# Fitting an antibody to a Vibrionaceae Sel1 repeat protein

The target is a Sel1 repeat family protein from Vibrionaceae: MKQDFNKSAHFLEGAAKSGDAKSQFRYSALLLDGKGTPKNEAMALHYSKLAADNNYPDALYTTALMYFNGFGTEKNHDLALYYAEKAMKKGDSEASKLVKHIKSKKKKLFGLFN

The starting antibody Fv, with its heavy chain (HC) and light chain (LC) each numbered sequentially: VH: QVQLVQSGAEVKKPGASVKVSCRASGYTVEDDYTHWVRQAPGQGLEWMGWSLSLFGLTNYTQKFQGRVTLTTDTSINTAYMELSRLRPDDTAVYYCAREVDTPNNQSYLEPWGQGTLVTVSS VL: QSVLTQPPSASGSPGQSVTISCTGTSNDVEEYNSVSWYQHHPGKAPKLMIYEDSKRASGVPDRFSGSKSGNTASLTVSGLQAEDEADYYCNSFLGGGRSVFGGGTKLTVL

Predicted structure:
Amino acid sequence: MKQDFNKSAHFLEGAAKSGDAKSQFRYSALLLDGKGTPKNEAMALHYSKLAADNNYPDALYTTALMYFNGFGTEKNHDLALYYAEKAMKKGDSEASKLVKHIKSKKKKLFGLFN
Amino acid sequence: QVQLVQSGAEVKKPGASVKVSCRASGYTVEDDYTHWVRQAPGQGLEWMGWSLSLFGLTNYTQKFQGRVTLTTDTSINTAYMELSRLRPDDTAVYYCAREVDTPNNQSYLEPWGQGTLVTVSS
Amino acid sequence: QSVLTQPPSASGSPGQSVTISCTGTSNDVEEYNSVSWYQHHPGKAPKLMIYEDSKRASGVPDRFSGSKSGNTASLTVSGLQAEDEADYYCNSFLGGGRSVFGGGTKLTVL
Repeated sequence: MKQDFNKSAHFLEGAAKSGDAKSQFRYSALLLDGKGTPKNEAMALHYSKLAADNNYPDALYTTALMYFNGFGTEKNHDLALYYAEKAMKKGDSEASKLVKHIKSKKKKLFGLFN
Repeated sequence: QVQLVQSGAEVKKPGASVKVSCRASGYTVEDDYTHWVRQAPGQGLEWMGWSLSLFGLTNYTQKFQGRVTLTTDTSINTAYMELSRLRPDDTAVYYCAREVDTPNNQSYLEPWGQGTLVTVSS
Repeated sequence: QSVLTQPPSASGSPGQSVTISCTGTSNDVEEYNSVSWYQHHPGKAPKLMIYEDSKRASGVPDRFSGSKSGNTASLTVSGLQAEDEADYYCNSFLGGGRSVFGGGTKLTVL
């Protein structure tokens, strides 16, 4: 029952569509891994972003990583930085590391291409 | 100045494992994606996966899930690819390559390692 | 599974031009995904020639040019020289930073 991803995905999909931010984040994780639902990175990003924008804190860093790596979207370091900085302000130490990394890469890219 | 140098050729039997090293110089290997690409005899380039060790992330094609392990030793600035349960059709030249980001959020691979021939035969 | 389709071979005489195509489906090569081109001589590492559809990598002669229209990218090699004889691969990045290569084109200089 704890590991019945098919039943979990079914119930989470309903709650996620109803706007529940925690369910949106949990459903996004199942979509990303293809657990109990076909793998779908675009929909995973969609729901992770919705949860992040609805102030669910765990979704902020995850959404930043998805933009940084291009999961479900083209890579976008500006959006990754936006969500990572919001997570960092809420005390997420992994987000702080990502913020530093993105800023360092932008500084290096400016030097190489300008 | 930025360079990737790979370990030497290997001869393996079916069922064994191989671990190929890729030593970076001129940059910190953990900060960038390291890609692995192979070319079997008479075939084209086949992408296997990447690692981004600063964040503990990897991504593989489904073909190699469960058989490939990508690791990094930051103390010697070296990335590794280990392929297990080798088959004769894993005979190929294996390349590592660094992903470079552009200001337009696009990517390309430069530099490449010189390649490592892995021969799998009985 | 994304596929980038290249002709298996191309040829031209010294001094002429040759164009190598790389075609994906609209689902595999989106209009904003860039294409790179790699030259591969046997026994050597692949070499970046073109990135972002049309930009030459450092040290690449201007007789190599790239373009993209719709879901088809093209590499044009003008003023063919013997050293241009190699395999050429197009490449693009998909979601999740996954990379895909075309099947390769063997360019022969006659």

All structures and binding outcomes here are computed predictions, and none has been measured.

1. Does replacing HC Ser107 with Phe and LC Gly97 with Lys improve or worsen predicted binding? It worsens it greatly, and the starting design remains the current lead. HC Ser107, in CDR-H3, only grazes the target's Lys75, while LC Gly97, in CDR-L3, grazes its Asn69. The variant has no reliable docked structure, so its contacts are unknown. Both replacements put large side chains where small residues stood, and one brings positive charge toward Lys75. Crowding or repulsion is plausible, but neither replacement can be singled out.

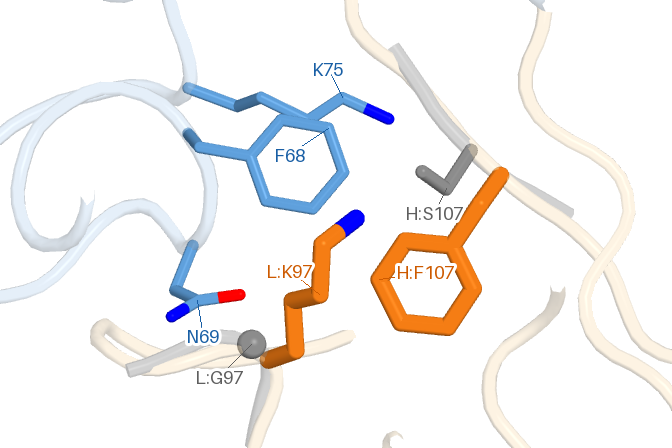
LC Gly97 to Lys and HC Ser107 to Phe near target Phe68, Asn69 and Lys75, with old side chains in gray, new ones in orange and target residues in blue. Each close-up shows one of several predicted models, with close polar atoms joined by dashes; the text follows the consensus of the predictions, so the two can differ.

2. What is the modelled consequence of HC Asp31 to Asn together with HC Asp101 to Glu? Reduced binding, so the pair is dropped. In CDR-H1, Asp31 makes a backbone hydrogen bond to the target's His101, whereas Asn only brushes His101 and Lys105. In CDR-H3, Asp101 forms salt bridges with target Lys75 and Lys105. The longer Glu keeps Lys75 and hydrogen bonds to His77, but lets go of Lys105. This lysine-rich surface may want both the negative charge at HC 31 and the shorter reach of Asp at HC 101.

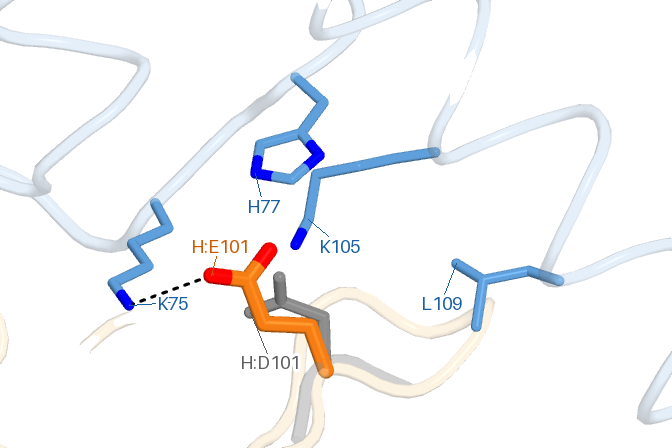
HC Asp101 to Glu, with target Lys75, His77, Lys105 and Leu109.

3. In what direction, if any, do HC Leu54 to Thr and HC Tyr108 to Trp move predicted binding? Downward, and the current lead stays. In CDR-H2, Thr54 preserves Leu's backbone hydrogen bond to target Lys97, but rests against that lysine instead of His101. In CDR-H3, Tyr108 lightly touches target Phe113, while Trp finds no lasting contact. The rest of that loop shifts too. HC Pro103 leaves Phe113 for Lys106 and Leu109, HC Asn105 bonds to the backbone of Lys75, and HC Asp101 loses its salt bridge with Lys105. The new contacts apparently fail to repay the losses.

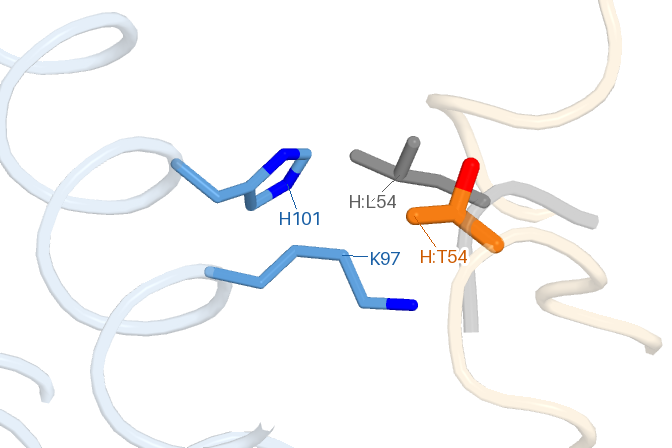
HC Leu54 to Thr, with target Lys97 and His101.

4. Is the predicted effect of LC Tyr32 to Asn and LC Gly96 to Tyr on affinity positive, negative or null? Negative, so neither is kept. In CDR-L1, Tyr32 lies against target Glu74, which the smaller Asn hardly reaches. In CDR-L3, Tyr96 retains the backbone hydrogen bond to target Gly70 and adds packing against Glu41 and Gly72. LC Gly97 also bonds to the Gly70 backbone, and HC Tyr33 settles against Asn69. With so much gained, the contacts do not readily explain the decline. Losing the ring at LC 32 or glycine's flexibility at LC 96 could be responsible.

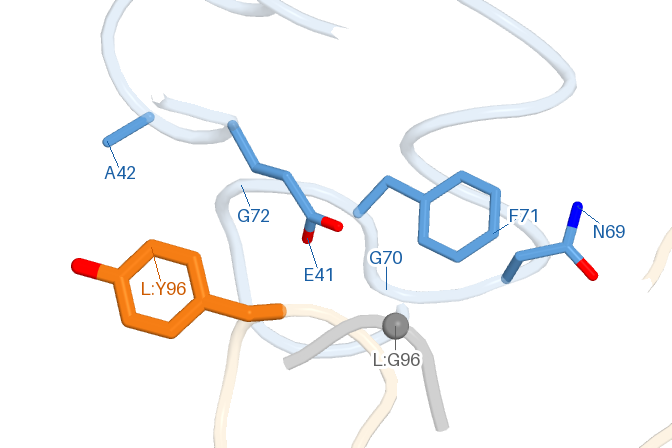
LC Gly96 to Tyr, with target Glu41, Ala42 and the loop stretch from Asn69 to Gly72.

5. How is binding expected to shift if the antibody takes on HC Asn105 to Tyr? It would probably not shift much, and the current lead keeps Asn. This CDR-H3 residue originally leans on target Lys75. Tyr instead lies against His77 and Asp78, at the start of a helix, and hydrogen bonds to Asp78. The position evidently has room for a ring, but the exchange of partners seems to be an even trade.

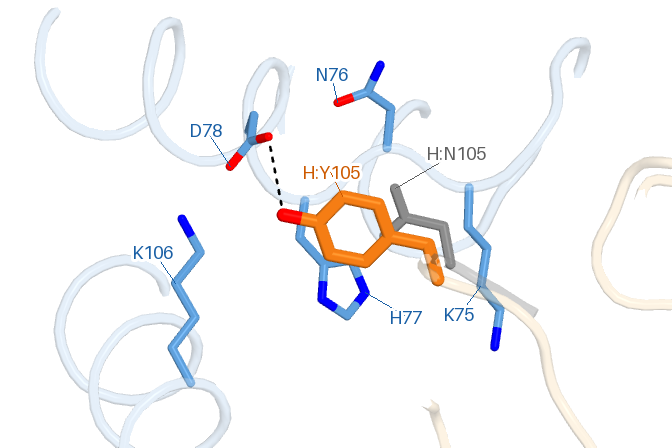
HC Asn105 to Tyr, with target Lys75, Asn76, His77, Asp78 and Lys106.

6. Do HC Tyr33 to Met and HC Leu52 to Val give the target a stronger predicted partner than the current lead? No, a far weaker one, and both are discarded. Tyr33, in CDR-H1, hydrogen bonds to target Asn69 and packs against Lys75. Leu52, in CDR-H2, sits at the edge of contact with Phe68 and Asn69. The variant cannot be placed on the target with confidence. Met has neither Tyr's ring nor its hydroxyl, and Val is shorter than Leu, so either could leave the target around Asn69 poorly supported.

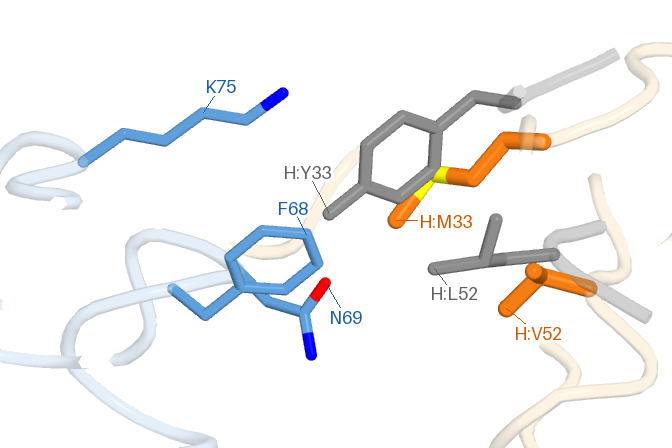
HC Tyr33 to Met and HC Leu52 to Val, with target Phe68, Asn69 and Lys75.

7. Is modelled binding improved or worsened by HC Tyr33 to Ile with HC Leu52 to Arg? It is worsened sharply, leaving the current lead in place. Again no dependable complex emerges. Ile cannot reproduce Tyr's hydrogen bond to target Asn69, and Arg puts a charge beside the hydrophobic Phe68. This step and the previous one share the loss of Tyr33, which makes it a suspect, although both also change Leu52.

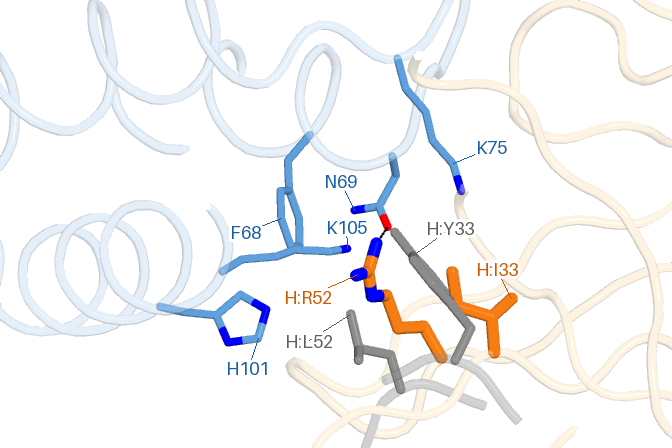
HC Tyr33 to Ile and HC Leu52 to Arg, with target Phe68, Asn69, Lys75, His101 and Lys105.

8. What does LC Gly97 to Ser mean for predicted binding? Enhanced binding, and this variant becomes the current lead. Where Gly only skims target Asn69, Ser makes a backbone-to-backbone hydrogen bond with it and also hydrogen bonds to Lys75. As the only replacement, it earns the credit. A small, neutral hydroxyl probably suits this spot because it can engage the lysine without the bulk or like charge of the Lys tried in step 1.

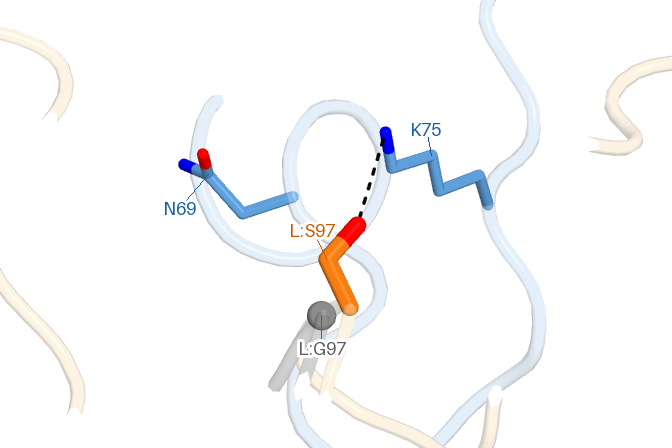
LC Gly97 to Ser, with target Asn69 and Lys75.

9. Which way, if any, do HC Leu54 to Ser and LC Gly96 to Arg move computed binding? Steeply downward, so the Ser97 design remains the current lead. HC Leu54 covers target His101 and bonds through its backbone to Lys97, while LC Gly96 bonds to the backbone of Gly70. No trustworthy arrangement is found for the variant. Ser offers little hydrophobic surface, and Arg may disturb a close backbone approach. That reading fits steps 3 and 4, but neither position has been changed alone.

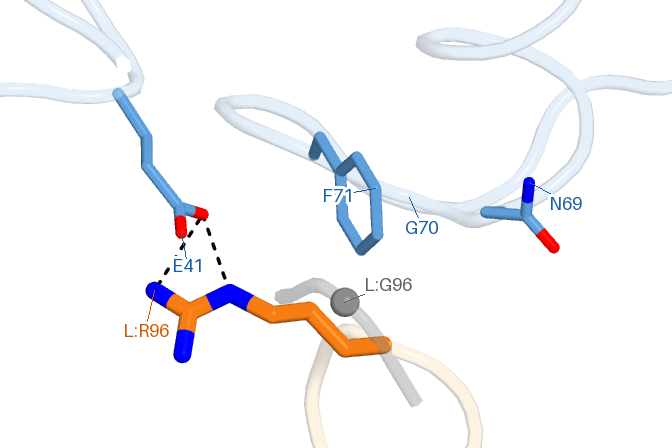
LC Gly96 to Arg, with target Glu41, Asn69, Gly70 and Phe71.

10. Do HC Asp31 to Glu and HC Asn105 to Asp have a positive, negative or null effect on predicted affinity? Positive, and both enter the current lead. Glu31 keeps the backbone hydrogen bond to target His101, though it gives up the packing that Asp has there by this stage. Asn105 already packs against Lys75 and bonds to the backbone of His77. Asp does the same, and adds packing and a hydrogen bond with His77 itself. An extra carboxylate plausibly suits these lysine and histidine neighbours, although Glu31 may share the credit.

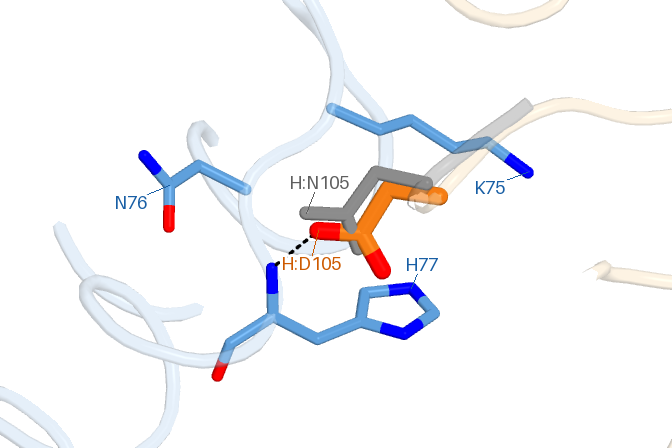
HC Asn105 to Asp, with target Lys75, Asn76 and His77.

11. How would modelled binding shift with HC Tyr33 to Phe? It would likely weaken drastically, so Tyr stays. Phe retains the ring that lies against target Lys75 and lacks only the hydroxyl, yet the variant has no convincing bound position. This points to the hydrogen bond with Asn69 as an anchor of the interface. Its loss could also account for steps 6 and 7, whatever the replacements at HC 52 contribute.

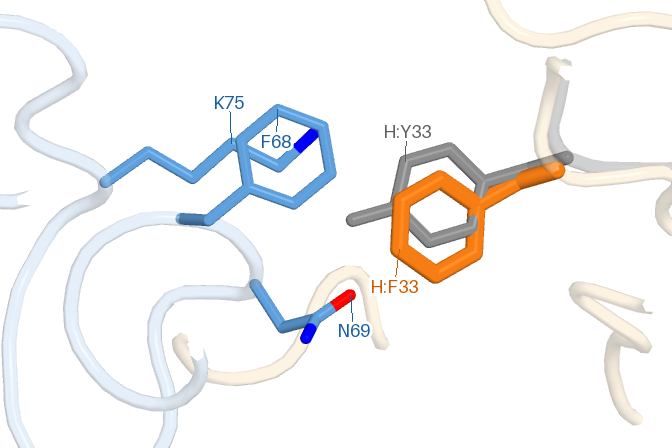
HC Tyr33 to Phe, laid onto the earlier design's pose, with target Phe68, Asn69 and Lys75.

12. Do LC Tyr32 to Phe and LC Asn33 to Ser make a stronger predicted partner than the current lead? Yes, a stronger one, and both are carried forward. By now, these CDR-L1 residues make only glancing contact with target Glu74. Phe32 does likewise, and Ser33 has no steady partner. Elsewhere, HC Asp105 gains packing against target Asn76, while LC Glu31 comes close to the like-charged Glu74. The local contacts do not explain the gain, which may come from a small resettling of the loops.

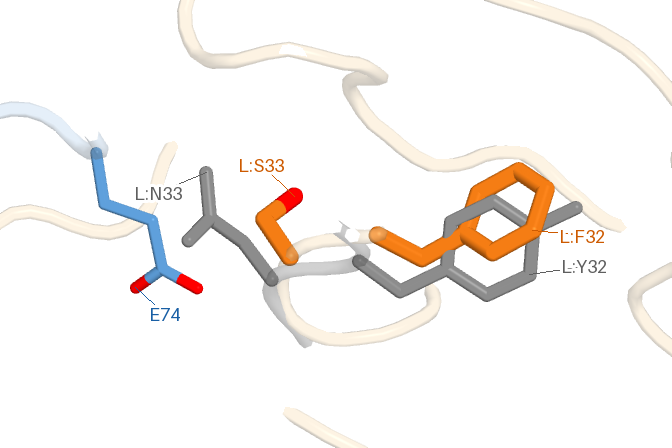
LC Tyr32 to Phe and LC Asn33 to Ser, with target Glu74.

13. Do HC Glu31 to Asp and HC Leu57 to Glu improve or worsen predicted binding? They worsen it severely, and both are set aside. In the current lead, Glu31 bonds to target His101 and now also forms a salt bridge with Lys108. Leu57, in CDR-H2, just touches Asn69. The variant's placement is too uncertain to read contacts from. The shorter Asp might fall short of Lys108, but earlier designs dock with Asp31. Suspicion therefore leans toward the new charge at HC 57, near the target's Asn69.

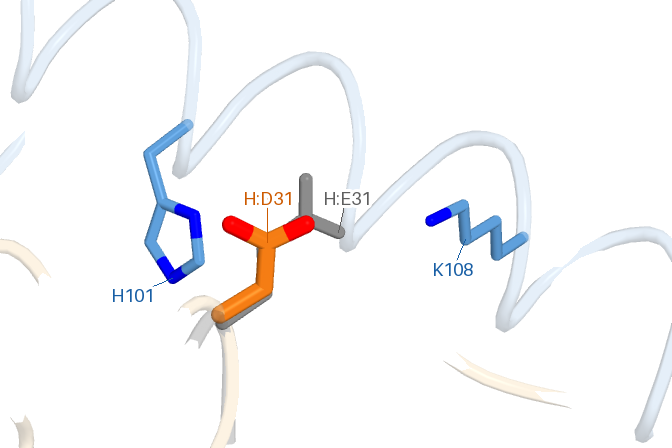
HC Glu31 to Asp, laid onto the earlier design's pose, with target His101 and Lys108.

14. What is the computed consequence of HC Asp105 to Glu? Reduced binding, so the current lead keeps Asp. Glu still packs against target Asn76 and His77 and bonds to the His77 backbone, but loses the Lys75 packing and the hydrogen bond to the His77 side chain. HC Asp101 also slips off His77, while LC Ser97 gains contact with Gly70. The charge is unchanged, and the larger Tyr was tolerated in step 5, so the likely issue is where the carboxylate lands.

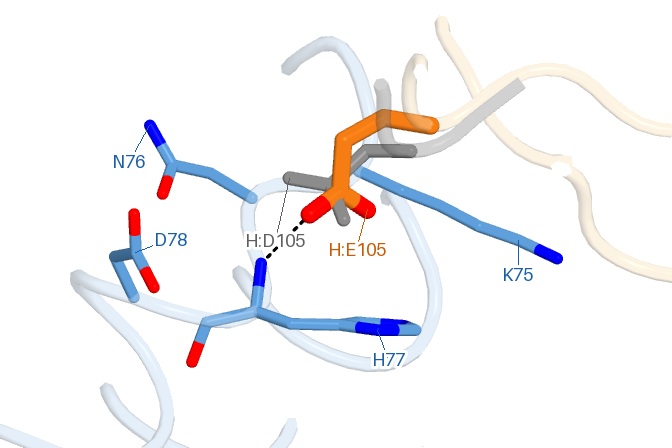
HC Asp105 to Glu, with target Lys75, Asn76, His77 and Asp78.

15. In what direction, if any, do HC Ser107 to Thr and LC Phe93 to Arg move predicted binding? Upward, and both join the current lead. Thr107 grazes target Lys75 just as Ser does. In CDR-L3, Phe93 has no stable contact, whereas Arg reaches the backbone of target Asn69 with a hydrogen bond, despite nearing the positive Lys75. HC Leu52 now packs against Phe68, HC Gln106 hydrogen bonds to Glu74, and LC Ser97 to Glu41. The antibody's acidic residues around Lys75 may cushion the repulsion. Arg has the more visible role, but the two replacements are not tested separately.

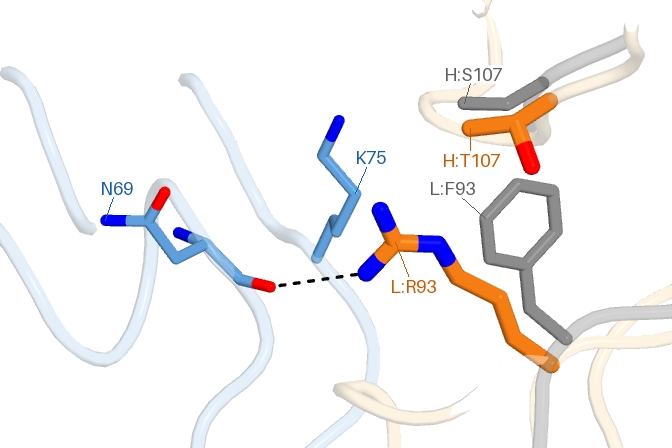
LC Phe93 to Arg and HC Ser107 to Thr, with target Asn69 and Lys75.

The design from step 15 is the best overall, with a confidently modelled interface and far better predicted binding than the start. It carries HC Glu31, Asp105 and Thr107, along with LC Phe32, Ser33, Arg93 and Ser97.

Its sequence is: VH: QVQLVQSGAEVKKPGASVKVSCRASGYTVEEDYTHWVRQAPGQGLEWMGWSLSLFGLTNYTQKFQGRVTLTTDTSINTAYMELSRLRPDDTAVYYCAREVDTPNDQTYLEPWGQGTLVTVSS VL: QSVLTQPPSASGSPGQSVTISCTGTSNDVEEFSSVSWYQHHPGKAPKLMIYEDSKRASGVPDRFSGSKSGNTASLTVSGLQAEDEADYYCNSRLGGSRSVFGGGTKLTVL

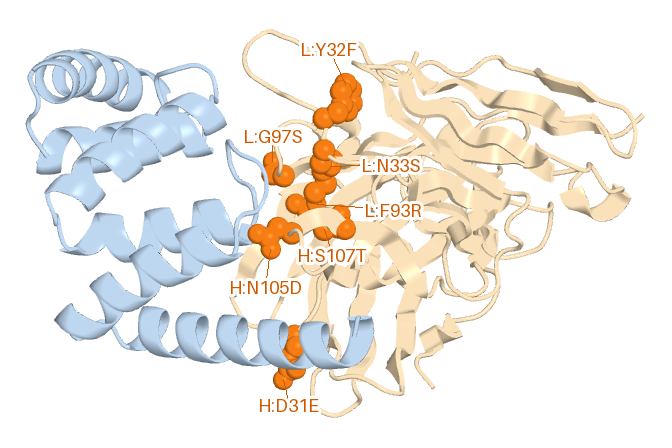
The whole final complex, with the target in pale blue, the antibody in pale orange and side chains that differ from the start as orange spheres.

The predictions favor a binder that grips the target from Asn69 to His77 with well-placed hydrogen bonds. The clearest requirement is Tyr at HC 33, with its hydroxyl on Asn69. A small, polar Ser at LC 97 helps, and Arg at LC 93 offers another bond to Asn69.

For the target's basic residues, the models prefer carboxylates of the right length. HC Glu99 and Asp101 pair with Lys75, HC Asp32 and Asp101 with Lys105, and HC Glu31 with Lys108, while HC Asp105 engages His77. Hydrophobic and aromatic side chains complete the fit: HC Trp50 on Phe71, Leu52 on Phe68, Leu54 and Phe55 around His101, and Pro103 and Tyr108, with LC Tyr51, on Phe113.

The predictions argue most directly against removing the HC Tyr33 hydroxyl or lengthening HC Asp105 to Glu. Paired replacements give less certain warnings against lengthening HC Asp101, neutralising HC 31, shrinking HC Leu54, putting charge at HC 52 or 57, losing the ring at LC 32, and adding bulk at HC 107, HC 108, LC 96 or LC 97.